# Reviewing swaps in a minibinder against a DsrE family protein

The binder covers a mixed surface on a DsrE family protein from Acidiferrobacter thiooxydans: the alanine-rich end of a helix, the loops on either side, and strands bearing positively charged side chains. All structures and outcomes here come from computation, not measurement.

Target sequence: MPTPTFFRGKVLKAVIEVDSAAPARWNYAVAVLSNIEKAFGKNPRRYRLELVAFGPGIRMLSIWSDAHNRMALTQLAAHGLKIRACHNAMLANHLTRKDIFAFARVVPAGVLEIARKEMQGYVALKP

Starting binder, 64 residues: MTPDERVERILRIGNLSLEDALELRVRLEDVEDDPGAMEAVIREWADEKGVSPDDAREVVRILQ

Structure prediction before any mutation:
Amino acid sequence: MPTPTFFRGKVLKAVIEVDSAAPARWNYAVAVLSNIEKAFGKNPRRYRLELVAFGPGIRMLSIWSDAHNRMALTQLAAHGLKIRACHNAMLANHLTRKDIFAFARVVPAGVLEIARKEMQGYVALKP
Amino acid sequence: MTPDERVERILRIGNLSLEDALELRVRLEDVEDDPGAMEAVIREWADEKGVSPDDAREVVRILQ
């Protein structure tokens, strides 16, 4: 599948916002990320992808989420996806570092991480 | 290197899982501006996972 014309010669930088505890929304976020990778020929030089889970979305990064979710996130992370867990959301949900996937980096505040990425030229997308 | 080739290379290093390798990346991100701290993280992680520091450095190169 060829890259859409607008993006040819460009590097897409996108931060994906997850603020839902519903697994269906997690599945959709995973599908969106996979589709972005395919649209850019799975060439990691052509995109920079980050996922930030905050609010109720922190549950997506819990080691107690379903096995499909864990496997999908592990594969995406190995493909280059950076995964960030909002510390404020962890506190609100009574989660500590060992409750969160080891491949997710804890950040002090998810919304500030999103803002930081936008100031670095990332576009924020909410699946 | 394609993302699938990256995965395959990591899985050939010792008894590492993909999650183990990704954990190293996360820990290095926390200290990325401090070469001494980065080296300490590499050695500590390698000891925890039962691989050599050189194998740990290879994981870092693959994930860059």
């Amino acid at each position: 599948m060829p890259t859409p014309t607008f993006f040819r010669g460009k590097v897409l930088k996108a931060v994906i916002e997850v603020d839902s505890a519903a697994p269906a929304r997690w599945n959709y976020a995973v599908a969106v990320l996979s589709n972005i990778e395919k649209a850019f020929g799975k060439n990691p030089r052509r995109y920079r992808l980050e996922l930030v889970a905050f609010g109720p979305g922190i549950r997506m990064l819990s080691i107690w989420s379903d096995a499909h979710n864990r496997m999908a996130l592990t594969q995406l992370a190995a493909h280059g996806l950076k995964i960030r867990a909002c510390h404020n959301a962890m506190l609100a949900n009574h989660l500590t570092r060992k409750d969160i996937f080891a491949f997710a980096r804890v950040v002090p505040a998810g919304v500030l991480e999103i803002a930081r990425k936008e100031m670095q030229g990332y576009v924020a997308l909410k699946p | 290197m394609t993302p699938d080739e990256r995965v395959e290379r990591i899985l050939r290093i010792g008894n590492l899982s993909l999650e183990d390798a990704l954990e190293l990346r996360v820990r290095l991100e926390d200290v990325e501006d401090d070469p001494g701290a980065m080296e300490a993280v590499i050695r500590e992680w390698a000891d925890e996972k039962g691989v050599s520091p050189d194998d740990a450095r290879e994981v870092v190169r693959i994930l860059q």

At the start, the binder's first helix lies by target Lys42, Pro44 and His79. Its second helix crosses target Ala77, Ala78 and Phe103 and ends in acidic residues facing target Lys82, Arg84 and Arg105. Every swap is made in the binder, on the best design so far.

## Round 1: Glu19 to Met

Glu19, in the second helix, forms a salt bridge with target Arg70 and touches Phe103. Bearing Met here, the binder is predicted to bind much less strongly. Met touches target Ala102 and Phe103, but the bridge is gone and binder Leu22 loses target Thr74. The position may prefer a polar tip.

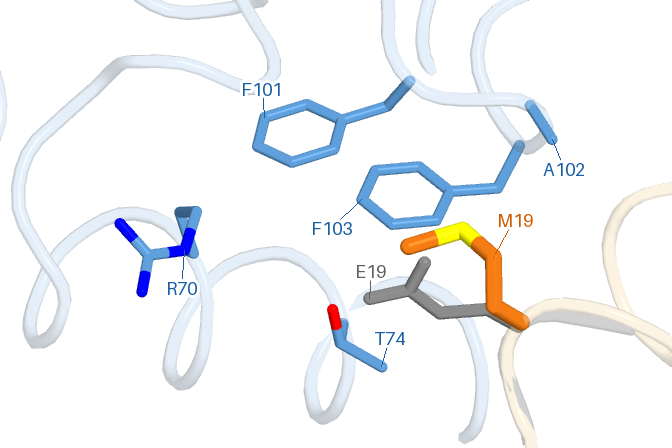
Glu19 to Met near target Arg70 and Phe103, with the old side chain gray, the new one orange and target residues blue. Only one of the repeated predictions is pictured each time, with dashes for its possible hydrogen bonds; the text follows the consensus of the predictions, so the two can differ.

## Round 2: Leu22 to Arg

Leu22, mid-way along the second helix, rests against target Thr74, Ala77, Ala78 and Phe103. With Arg present, the modelled hold loosens sharply. No reliable placement emerges, probably because a long, charged side chain suits this largely nonpolar patch poorly.

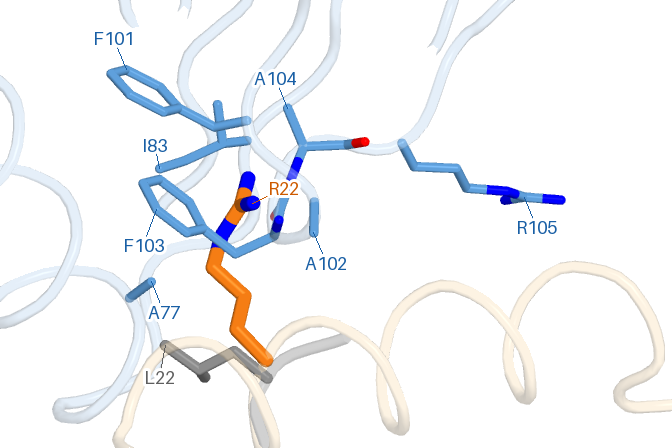
Leu22 to Arg, overlaid on the earlier pose, near target Ala77 and Phe103.

## Round 3: Pro3 to Trp, Leu22 to Ala, Val59 to Ala

Pro3, in the first helix, touches target Lys42, Pro44 and His79. Leu22 covers the nonpolar patch, and Val59, in the fourth helix, has no lasting target contact. Together the swaps improve predicted binding, and all three carry forward.

Trp3 keeps proline's partners, adds target Gly80, and hydrogen-bonds to the backbones of Lys42 and His79. Ala22 still meets target Ala77, Ala78 and Phe103, while Ala59 stays clear. Binder Asp4 gains a salt bridge to target Lys42 and Arg6 reaches target Pro44, though Glu19 loses its bridge. This round alone cannot divide the credit.

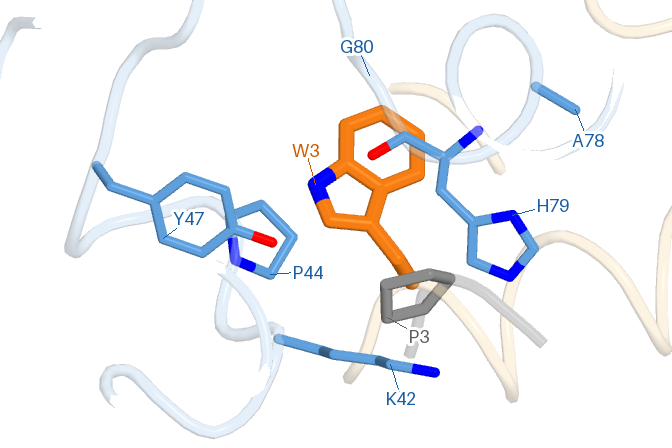
Pro3 to Trp among target Lys42, Pro44, His79 and Gly80.

## Round 4: Trp3 to Asp

Trp3 spans target Lys42, Pro44, His79 and Gly80. Changed to Asp, it gives weaker computed binding than the best design so far. Asp keeps the backbone bond to Lys42 and finds a hydrogen bond to target Tyr47, but no longer lies against Lys42 or Gly80. The new bond apparently cannot replace the ring's coverage.

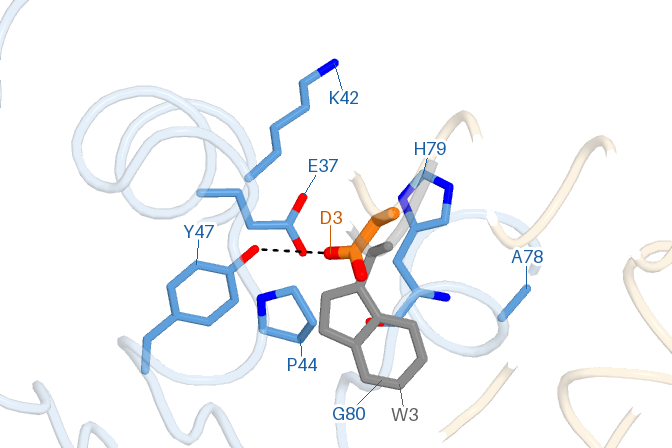
Trp3 to Asp near target Lys42, Tyr47 and His79.

## Round 5: Leu18 to Gln, Glu19 to Gly, Glu23 to Arg

In the second helix, Leu18 touches target Gln75 and Ala78, Glu19 touches Phe103, and Glu23 touches Ala102. Compared with the best design so far, the trio produces far looser predicted binding. The model cannot place it reliably. Lost nonpolar contact, a helix-weakening glycine or the charge reversal could each contribute.

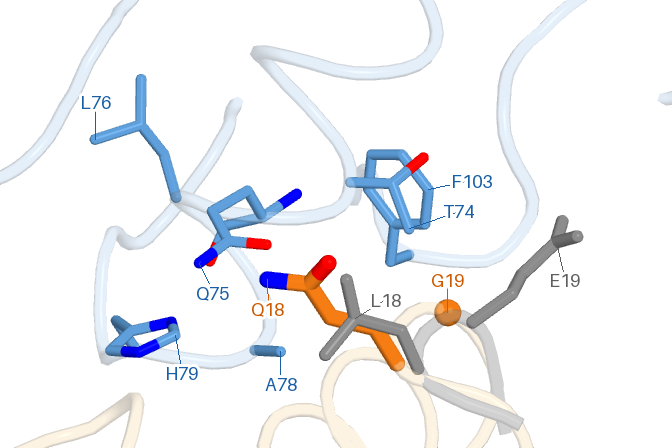
Leu18 to Gln and Glu19 to Gly, overlaid on the earlier pose, near target Gln75, Ala78 and Phe103.

## Round 6: Trp3 to Pro, Asp4 to Lys, Leu18 to Ile

Trp3 covers the site around target Pro44, Asp4 bonds with Lys42 and His79, and Leu18 meets Gln75 and Ala78. Bearing these swaps, the binder is expected to bind far less strongly. Its position becomes uncertain. Lys4 may repel target Lys42, but the other swaps could matter as much.

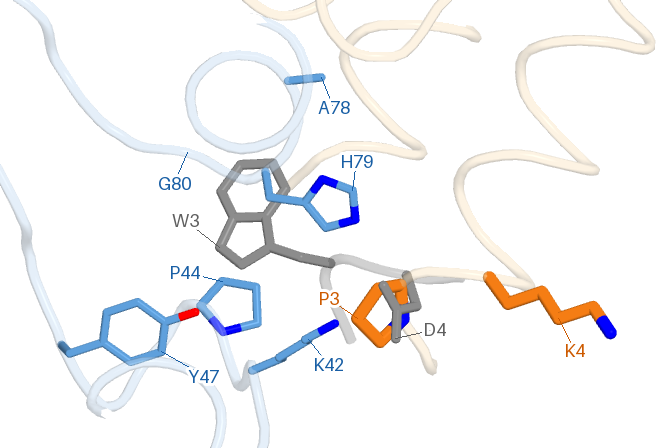
Trp3 to Pro and Asp4 to Lys, overlaid on the earlier pose, near target Lys42, Pro44 and His79.

## Round 7: Ala22 to Leu, Arg25 to Ile, Asp30 to Trp

Along the second helix, Ala22 sits on the nonpolar patch, Arg25 hydrogen-bonds to the backbone of target Ala77, Gly80 and Leu81, and Asp30 pairs with target Arg105. With all three replaced, the predicted hold loosens greatly. No dependable arrangement results, and the effects of added bulk and lost polar bonds cannot be separated.

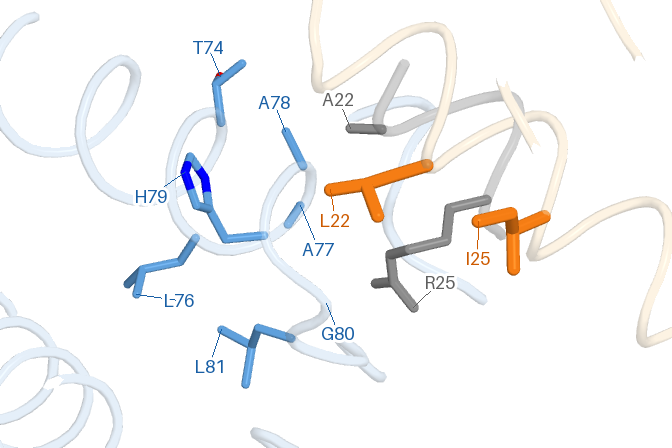
Ala22 to Leu and Arg25 to Ile, overlaid on the earlier pose, near target Ala77, Ala78 and Gly80.

## Round 8: Glu29 to Asn

Glu29, late in the second helix, touches target Lys82 and forms a salt bridge with Arg84. Asn makes the binder far worse in the prediction. The model finds no convincing fit, plausibly because a shorter, neutral side chain cannot pair with these basic strands.

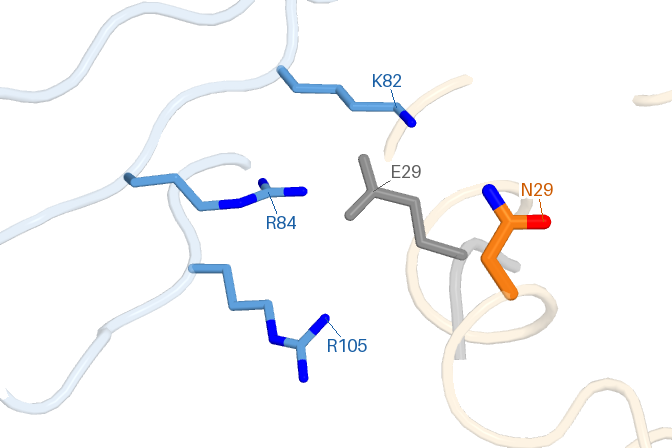
Glu29 to Asn, overlaid on the earlier pose, facing target Lys82, Arg84 and Arg105.

## Round 9: Trp3 to Asp, Leu18 to Trp, Asp30 to Glu

Trp3 lies between target Lys42 and Gly80, Leu18 meets Gln75 and Ala78, and Asp30 pairs with Arg105. With the three swaps, computed binding deteriorates steeply. The placement is unreliable. Asp3 alone cost less, so the bulkier residue 18, the longer residue 30 or both probably add to the loss.

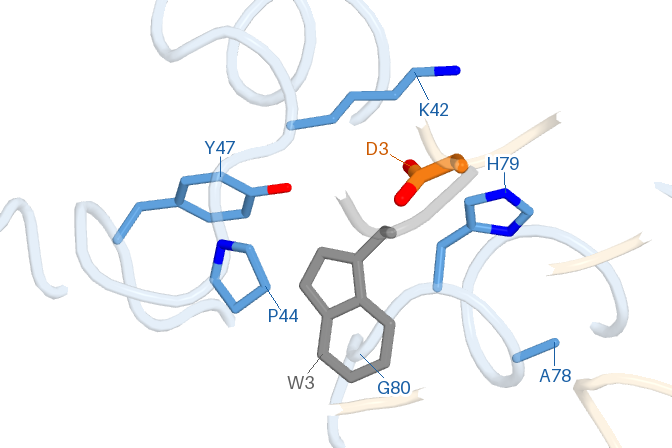
Trp3 to Asp, overlaid on the earlier pose, near target Lys42, Pro44 and His79.

## Round 10: Arg25 to Glu

Arg25 donates hydrogen bonds to the backbone of target Ala77, Gly80 and Leu81. Against the best design so far, Glu produces much looser predicted binding. No trustworthy complex emerges. A carboxylate probably sits badly beside the backbone oxygens at this helix end.

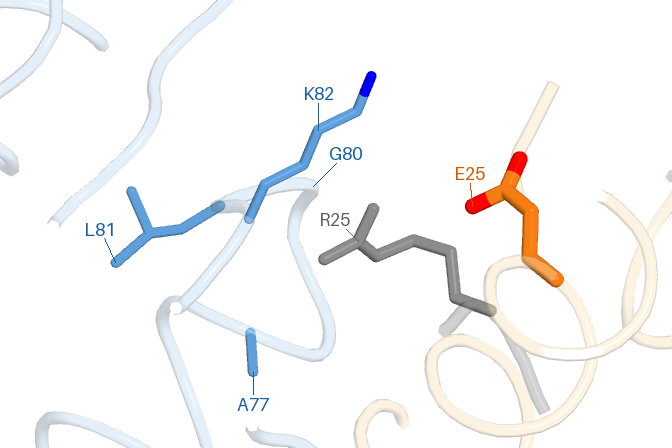
Arg25 to Glu, overlaid on the earlier pose, near target Ala77, Gly80 and Leu81.

## Round 11: Arg25 to Leu

Arg25 again starts with its backbone bonds and a contact with target Gly80. Bearing Leu, the binder is predicted to bind more strongly, and the swap carries forward alongside Trp3, Ala22 and Ala59.

Leu gives up those bonds and settles against target Ala78, while binder Glu29 gains a salt bridge to target Lys82 and contact with Arg105. Nonpolar contact, with no charge to bury, seems to outweigh the lost bonds.

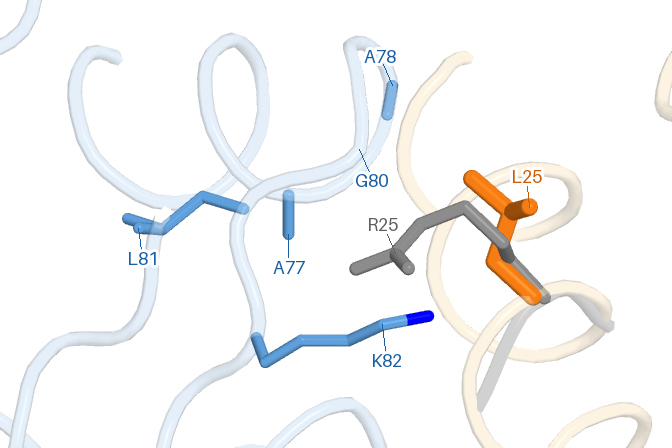
Arg25 to Leu near target Ala77, Ala78 and Lys82.

## Round 12: Glu19 to Arg

Glu19 now touches only target Phe103. With Arg present, the expected hold loosens markedly. The model gives no reliable position. The extra length may be awkward, or the charge may oppose target Arg70, an earlier partner of this residue.

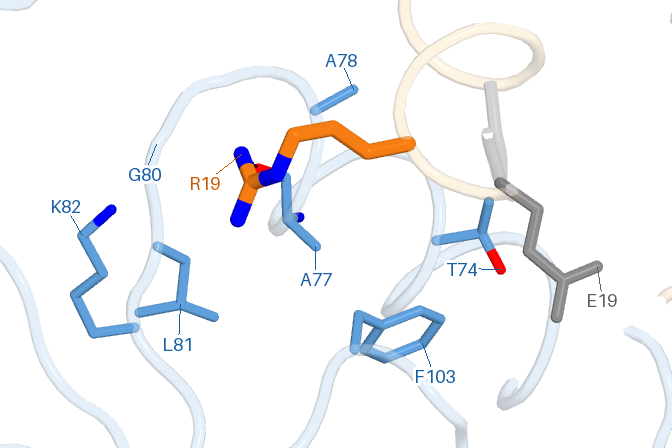
Glu19 to Arg with target Thr74, Ala78 and Phe103.

## Round 13: Trp3 to Pro

Trp3 contacts target Lys42, Pro44, His79 and Gly80. Restoring Pro makes predicted binding far worse. Pro loses Gly80 and the backbone bonds, and binder Asp4, Arg6 and Val7 each give up contact, although Glu19 regains target Arg70. Tryptophan appears to seat the whole first helix, which supports a role for it in round 3.

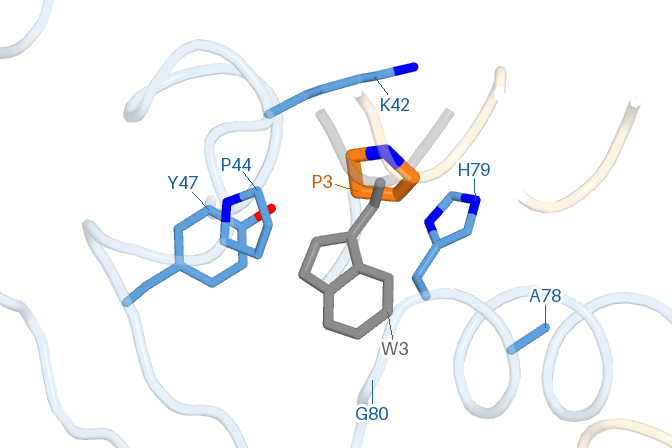
Trp3 to Pro among target Lys42, Pro44, His79 and Gly80.

## Round 14: Glu19 to Gln

Glu19 rests against target Phe103. With Gln, computed binding holds about steady, and the design keeps Glu. Gln preserves that contact, though binder Val26 loses contact with target Arg105 and Glu29 its bridge to Lys82. Given Met and Arg, a polar side chain of this size seems to matter more than negative charge.

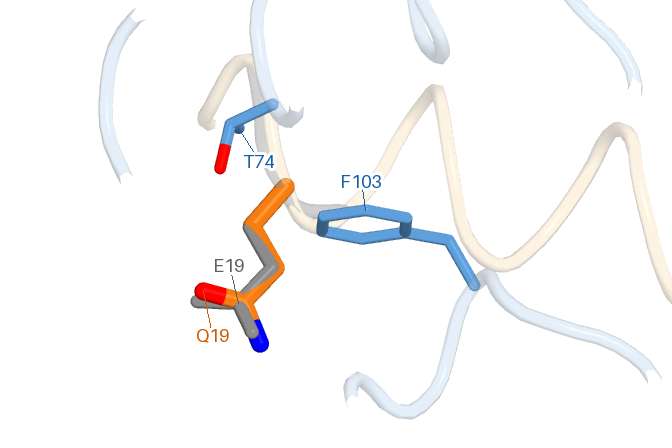
Glu19 to Gln beside target Thr74 and Phe103.

## Round 15: Arg6 to Lys, Leu18 to Ile, Glu23 to Lys

Arg6, in the first helix, touches target Pro44, while Leu18 meets Ala78 and Glu23 meets Ala102. Compared with the best design so far, this set produces far looser modelled binding. There is no reliable fit to inspect. The charge reversal is the largest chemical change, but it is not tested alone.

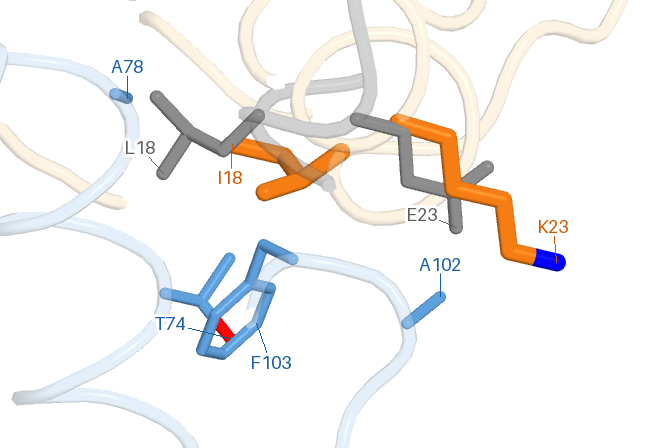
Leu18 to Ile and Glu23 to Lys near target Ala78, Ala102 and Phe103.

## Round 16: Trp3 to Arg

Trp3 combines broad contact with bonds to the backbones of target Lys42 and His79. Bearing Arg, the binder is predicted to bind much less strongly. Arg keeps those bonds but stops lying against Lys42 and Gly80, and binder Arg6 loses target Pro44. As with Asp and Pro, the missing ingredient seems to be the broad ring.

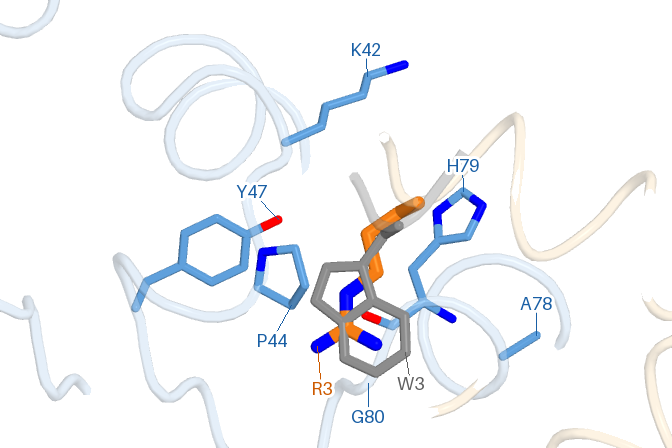
Trp3 to Arg among target Lys42, Pro44, His79 and Gly80.

## Round 17: Val7 to Ala, Glu23 to Lys, Glu29 to Arg

Val7, in the first helix, touches target Ala78 and His79. Glu23 touches Ala102, and Glu29 forms salt bridges with Lys82, Arg84 and Arg105. With these swaps present, the predicted hold loosens drastically. The binder has no dependable placement. Repulsion between Arg29 and the basic strands is plausible, though not isolated.

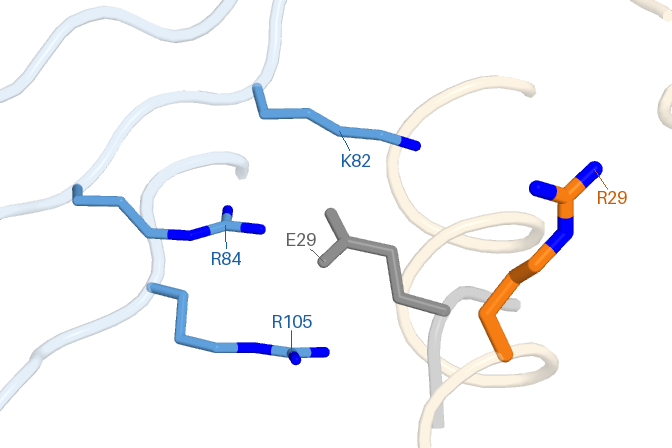
Glu29 to Arg, overlaid on the earlier pose, facing target Lys82, Arg84 and Arg105.

## Round 18: Ala22 to Leu

Ala22 fits against target Ala77, Ala78 and Phe103. Leu makes computed binding far worse, and the model cannot settle on a fit. Since the starting design accommodates Leu, this suggests crowding that depends on the surrounding swaps, Trp3 and Leu25 among them.

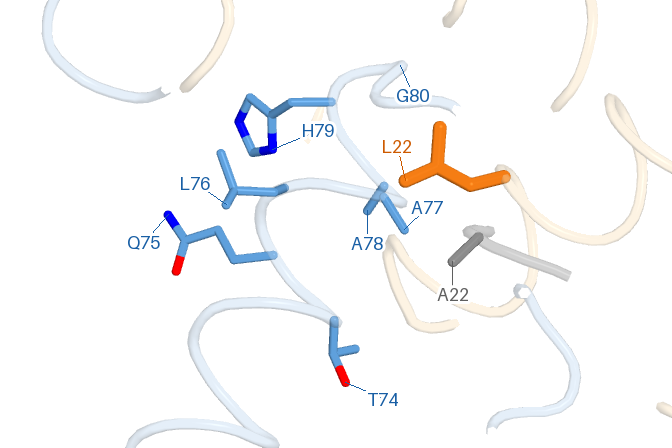
Ala22 to Leu, overlaid on the earlier pose, near target Thr74, Ala77 and Ala78.

## Round 19: Asp4 to Thr

Asp4 forms a salt bridge with target Lys42 and a hydrogen bond with His79. With Thr, predicted binding deteriorates greatly. Thr only grazes those residues, and binder Trp3 no longer lies against Lys42. The carboxylate may both bind that lysine and hold it beside the ring.

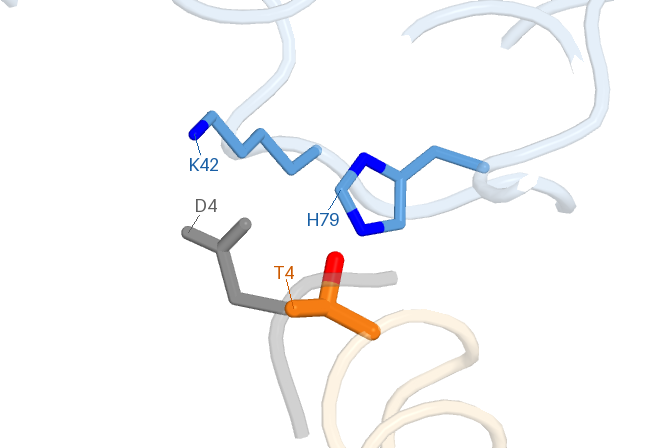
Asp4 to Thr beside target Lys42 and His79.

## The resulting design

The best design overall comes from round 11 and carries Pro3 to Trp, Leu22 to Ala, Arg25 to Leu and Val59 to Ala. Its predicted binding is far better than the start's, and its interface is modelled with confidence.

Final binder: MTWDERVERILRIGNLSLEDAAELLVRLEDVEDDPGAMEAVIREWADEKGVSPDDAREAVRILQ

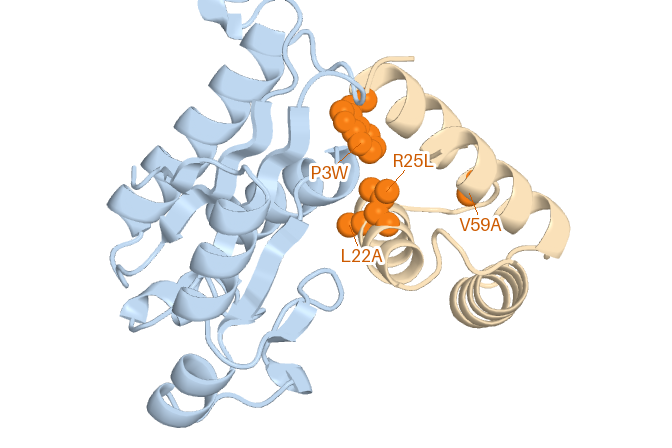
The whole final complex, with the target pale blue, the binder pale orange and side chains that differ from the start as orange spheres.

## What this target wants

In the binder's first helix, the predictions favor Trp at position 3, spread across target Lys42, Pro44, His79 and Gly80, with Asp4 pairing with Lys42. Pro, Asp and Arg at 3, and Thr at 4, all fare worse.

Over target Ala77, Ala78 and Phe103, they favor nonpolar side chains of fitting size: Ala at binder position 22 and Leu at 25. Avoid Arg at 22, Leu at 22 in this final setting, and Glu at 25. Position 19 takes Glu or Gln, while Met and Arg are disfavored.

Facing target Lys82, Arg84 and Arg105, they favor acidic residues, most clearly binder Glu29, where Asn is a poor substitute. Asp30, Arg6, Val7, Leu18 and Glu23 also make contact but are changed only in combinations, so their individual needs remain open. Val26 is untested, and nothing shows that Ala59 contributes.